Researcher: The target is an Rv2175c C-terminal domain-containing protein from Microvirga, possibly just one domain of it. Its sequence is: MRTEDIKADLLRRADGTLSASEAARMLGTDVVTLQELAAESVVIALPLPGGTAYPACQFEIGGMVAGLSEVLRSMPIRSPWMRLEWLVTPDPALGGASPIEALRQGNVTEVIQLARS

The starting binder is a nanobody, numbered sequentially rather than by an antibody scheme: QVQLVESGGGLVQPGGSLRLSCAASGFTISNYVMTWVRQAPGKGPEWIADIFPDGSTFRDDSTKGRFTISRDNAKNTLYLQMTSLKPEDTALYYCTAIQFTPYGRRPSDKYRGPGTQVTVSS

Where is the site?

Modeller: It spans the target's N-terminal helix, including T3, I6 and K7, and a loop and helix running from R78 to E85. The structures and the outcome of every swap come from computational prediction, not measurement.

Researcher: What does the first trial, D50Q+F100W, do to the binder?

Modeller: Predicted binding is greatly reduced. D50 in CDR2 originally hydrogen-bonds to target S79, while F100 in CDR3 nestles between the N-terminal helix and target W81, M82 and E85. A bulkier tryptophan may crowd that space, but the variant cannot be placed reliably, and either swap could be responsible.

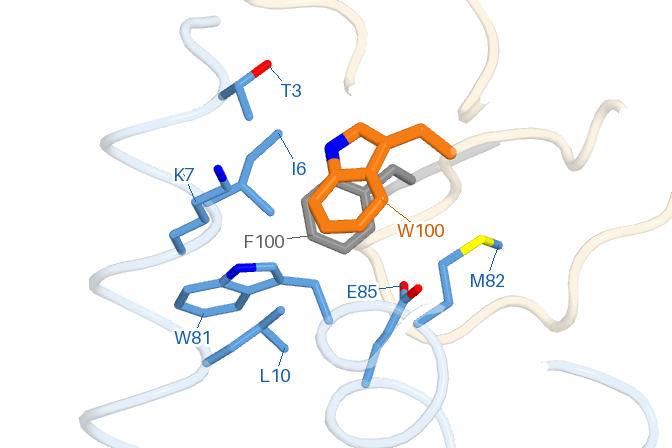
F100W near target I6, W81, M82 and E85, with the old side chain gray, the new one orange and target residues blue. These views use one predicted model apiece and draw its polar contacts as dashes; the description keeps to bonds found in a majority of the models.

Researcher: And P53D+S56P+P102N, again on the starting design?

Modeller: Predicted binding is about unchanged, so the swaps are not kept. In CDR2, D53 gains a backbone hydrogen bond with target T3, and position 56 loses a faint contact with K7. In CDR3, N102 only grazes target R13, but binder T101 takes over the backbone bond to it, which may compensate.

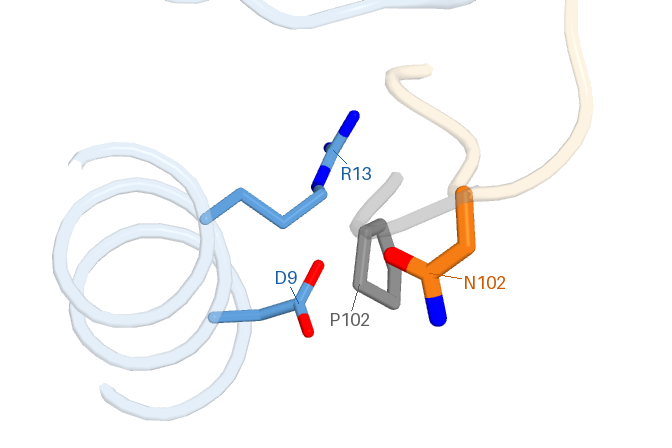
P102N near target D9 and R13, with the old binder laid onto the new pose.

Researcher: How does F58W+T101D fare?

Modeller: It comes out far ahead in the prediction and becomes the best design so far. In CDR2, F58 rests against target P80 alone, whereas the larger W58 covers R78, S79 and P80. In CDR3, T101 skims target I6 and E85, while D101 has no stable partner. The broader packing plausibly helps, though the pose shifts and neither swap is isolated.

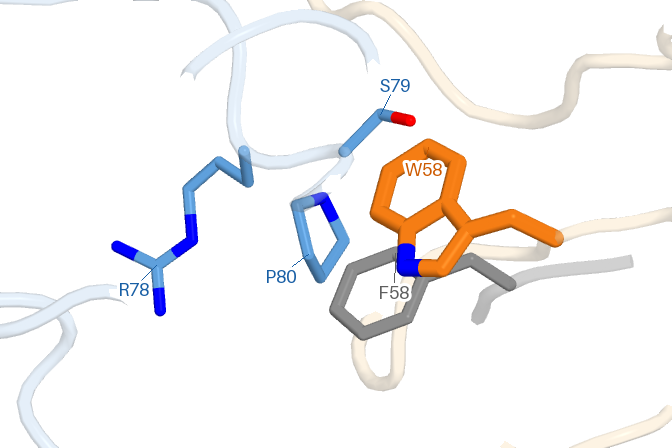
F58W beside target R78, S79 and P80.

Researcher: What about adding D54W+F100N?

Modeller: The calculation strongly disfavors it and finds no dependable arrangement. The swaps remove the CDR2 carboxylate that pairs with target K7 and the CDR3 ring lying against I6 and E85. Losing either the charge pairing or the packing could account for that.

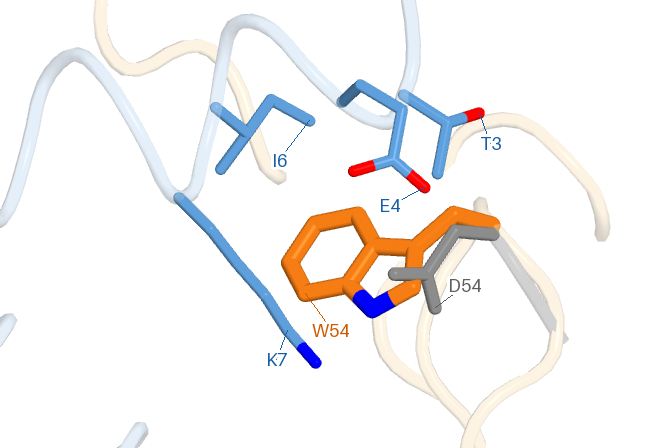
D54W near target T3, E4, I6 and K7, with the variant laid onto the earlier pose.

Researcher: And D50N+F100N?

Modeller: This falls far behind in the prediction, again without a reliable placement. Asparagine resembles D50 in shape but is uncharged, so it may accept target S79's hydrogen bond less well. F100N is shared with the previous trial, suggesting that the ring matters, without proving it.

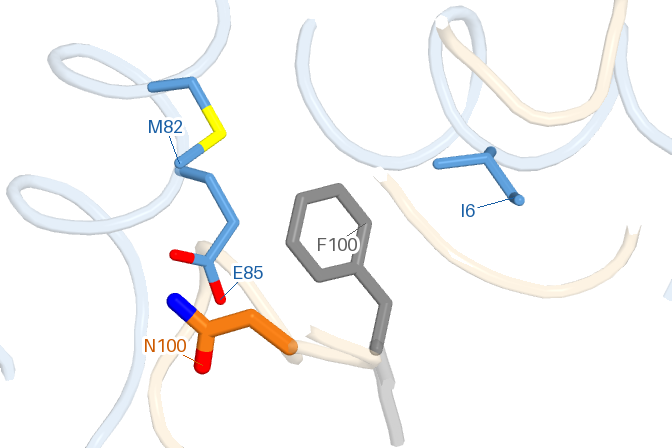
F100N near target I6, M82 and E85, superimposed on the earlier pose.

Researcher: What happens with W58D+D101T+P102R?

Modeller: Predicted binding is greatly improved, making this the best design so far. The pose shifts, and position 58 trades its aromatic packing for a salt bridge with target K7, a hydrogen bond to W81 and contact with P47. The restored T101 hydrogen-bonds to target E85 and leans on T89, where aspartate might be repelled by E85's charge. R102 loses proline's faint touch on target M1 and has no steady partner, while framework V37 and P45 now meet target R78. The new polar contacts probably help, but all three swaps carry forward without separate credit.

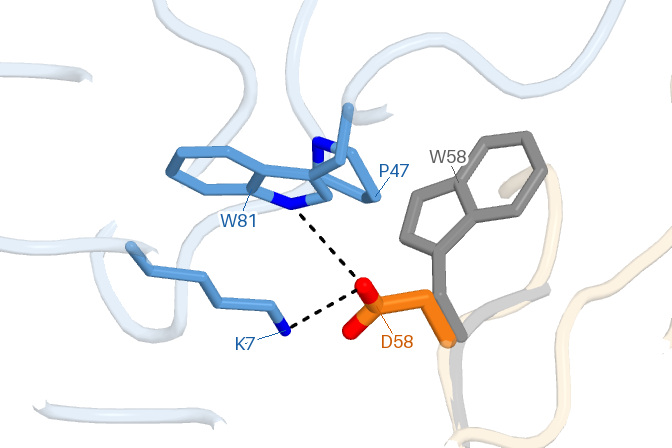
W58D with target K7, P47 and W81, the old binder laid onto the new pose.

Researcher: From there, what does D50Y+D58F+R106K do?

Modeller: It is heavily disfavored by the calculation, and no trustworthy complex emerges. Rings replace the aspartates that bond to target S79, K7 and W81. Lysine also replaces R106 in CDR3, which forms a salt bridge with target D91 and hydrogen-bonds to the backbone of W86 and T89. Any of these changes could contribute.

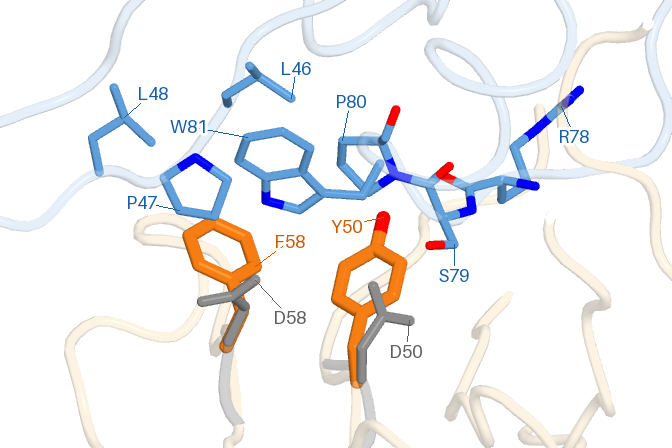
D58F and D50Y near target P47, S79 and W81, overlaid on the earlier pose.

Researcher: How about F52L+R59V, both in CDR2?

Modeller: Predicted binding drops sharply, leaving the placement uncertain. F52 lies against target T3, K7 and W81, whereas R59 merely brushes P47. The likelier cause is that leucine cannot replace the ring's broad surface, although valine might also disturb the binder itself.

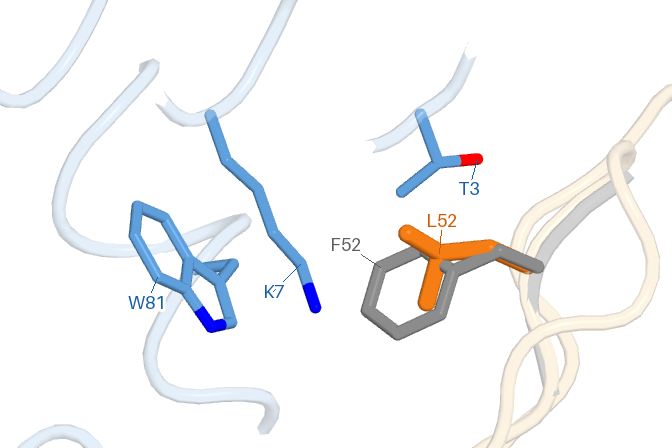
F52L near target T3, K7 and W81, superimposed on the earlier pose.

Researcher: And D58F+I98F+Q99E?

Modeller: It comes out far behind in the prediction. F58 still touches target K7 and W81 but cannot make aspartate's salt bridge or hydrogen bond. In CDR3, F98 keeps isoleucine's contacts with target I77 and M82, and E99 loses only glancing ones with M82 and E85. That points tentatively to position 58, though binder D54 and K110 also lose bonds to the target backbone.

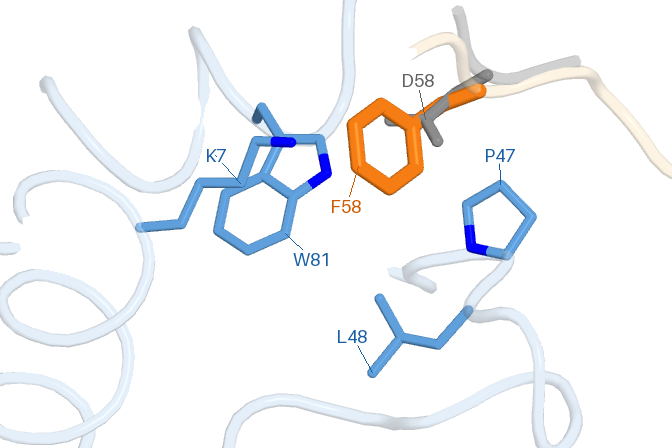
D58F among target K7, P47, L48 and W81.

Researcher: What comes of D54A+Q99D+R106V?

Modeller: A large reduction in predicted binding, with no credible docking. In the best design so far, D54 hydrogen-bonds to target T3, which alanine's side chain cannot do. Valine lacks R106's reach and charge, and D99 may bring an acid uncomfortably near target E85.

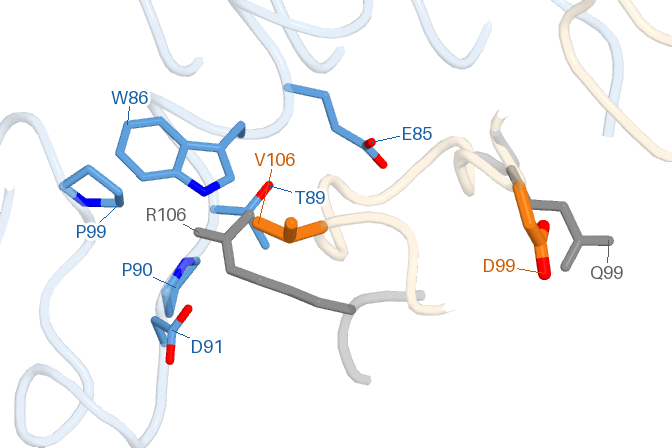
R106V and Q99D near target E85, W86, T89 and D91, overlaid on the earlier pose.

Researcher: What about D54M+R106N?

Modeller: The calculation strongly disfavors this pair too. M54 only grazes target T3, without aspartate's hydrogen bonds, and the shorter N106 lets go of W86, T89 and D91. Weakening two separate polar attachments probably explains the loss.

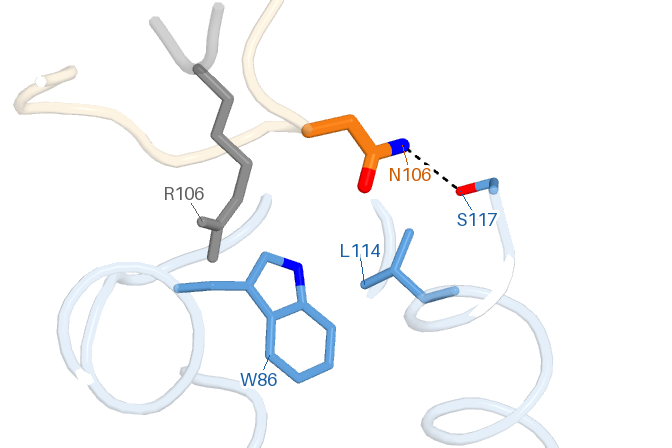
R106N with target W86, L114 and S117, the old binder laid onto the new pose.

Researcher: How does D50L+D58Y do?

Modeller: It lands far behind in the prediction, with no settled binding mode. Leucine's side chain cannot hydrogen-bond to target S79, and tyrosine offers K7 no negative charge. In the current pose, this patch seems to suit small acidic residues.

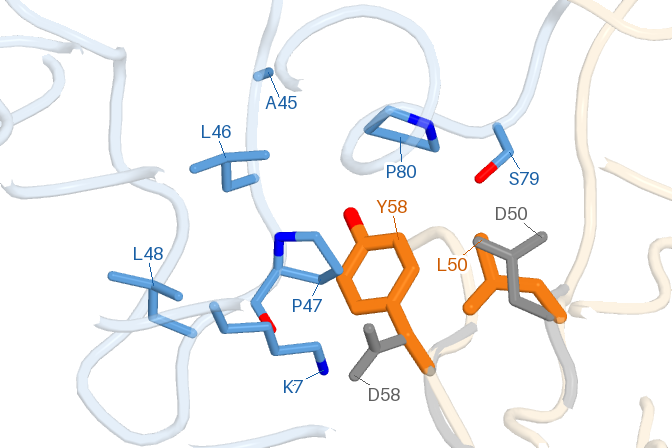
D58Y and D50L near target K7, P47 and S79, superimposed on the earlier pose.

Researcher: And V33E+T101Y+R106Y?

Modeller: Predicted binding is much reduced, and the new contacts are too uncertain to read. V33 in CDR1 sits against target M82, a nonpolar neighbour that probably suits glutamate poorly. The tyrosines may also fit badly where T101 bonds to target E85 and R106 reaches D91.

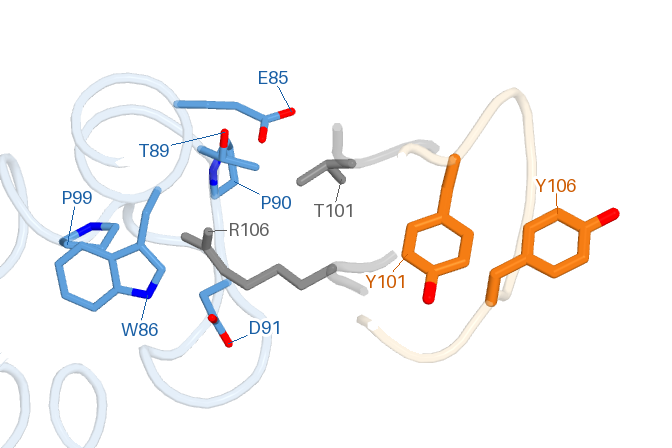
R106Y and T101Y near target E85, W86, T89 and D91, overlaid on the earlier pose.

Researcher: What does T101N+R106K+K110R do in CDR3?

Modeller: Predicted binding holds about level, and the swaps are not adopted. N101 keeps a backbone hydrogen bond with target E85 and touches I6. K106 gives up arginine's contacts to rest on target S117, while position 110 moves from I77 and S117 to P76. Binder P107 gains packing against target P76, I77 and W86, perhaps compensating. So the salt bridge to D91 appears dispensable here.

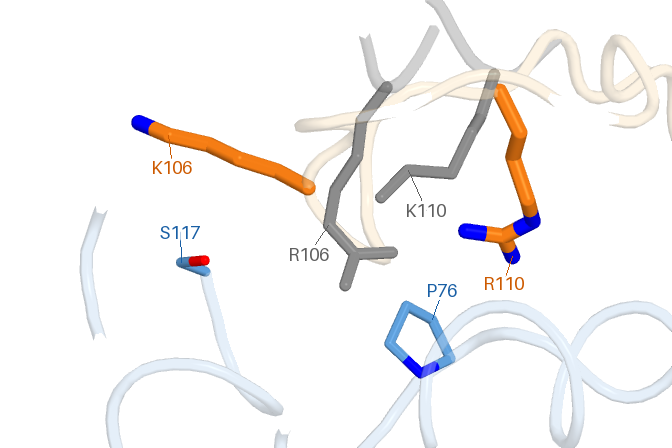
R106K and K110R near target P76 and S117, the old binder laid onto the new pose.

Researcher: How about F100H+R106L?

Modeller: It comes out behind in the prediction, though not drastically. H100 stays against target I6 and E85 and adds a hydrogen bond to E85, but loses phenylalanine's contact with M82. L106 has no lasting partner, and binder K110 loses its bond to target S117. The gains, including a bond from binder D61 to target T52, apparently fall short.

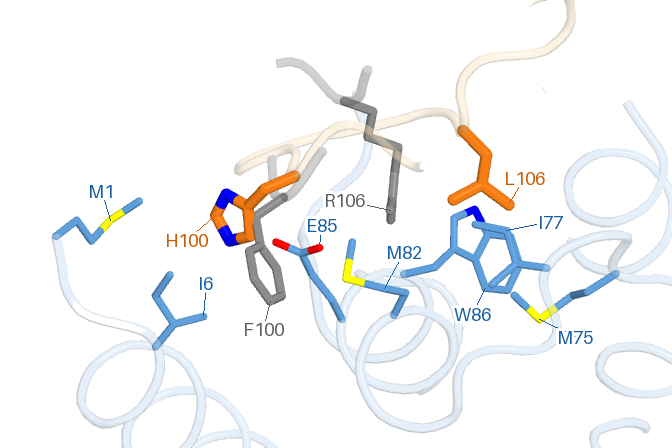
F100H and R106L with target I6, M82, E85 and W86.

Researcher: And V33Y+Q99R?

Modeller: That is strongly disfavored by the calculation. Y33 reaches target W81 as well as M82, but the pose shifts, R99 loses glutamine's light contacts, and binder T101 loses its backbone bond with target E85. Added bulk may displace the binder, though the contacts do not clearly explain so large a drop.

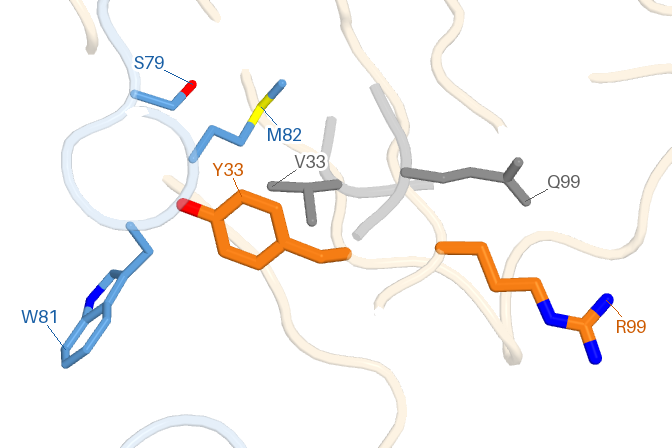
V33Y and Q99R near target S79, W81 and M82.

Researcher: Which design is best overall?

Modeller: The one produced by W58D+D101T+P102R, far ahead of the start in the prediction. Its net change is F58D+P102R, and its sequence is: QVQLVESGGGLVQPGGSLRLSCAASGFTISNYVMTWVRQAPGKGPEWIADIFPDGSTDRDDSTKGRFTISRDNAKNTLYLQMTSLKPEDTALYYCTAIQFTRYGRRPSDKYRGPGTQVTVSS

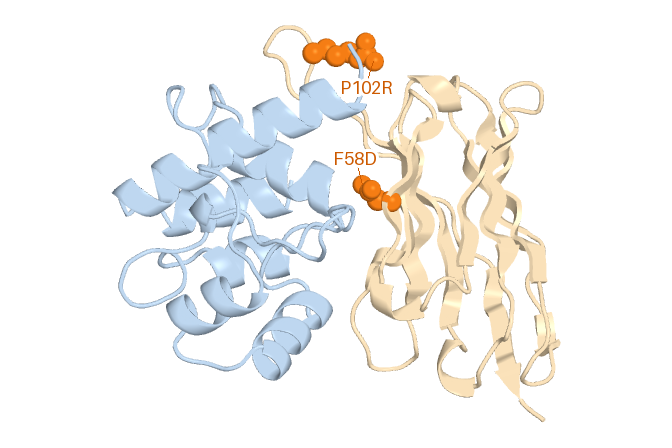
The whole final complex, with the target pale blue, the binder pale orange and side chains that differ from the start as orange spheres.

Researcher: So what does this target want from a binder?

Modeller: The predictions favor small acids in CDR2: D50 for target S79, D54 for T3, and D58 for K7 and W81. They favor nonpolar packing alongside, with binder V33, I98 and F100 around target M82, aromatic F52 against W81, and framework V37, P45 and W47 against R78. In CDR3, a small polar residue at 101 suits target E85, and a long positive one seems preferable at 106, though its partner can vary.

In this pose, the predictions argue against making those aspartates hydrophobic, giving up the phenylalanines at 52 and 100, adding bulk or charge at 33, or making 106 neutral. Every trial combines swaps, so each of these preferences remains an inference.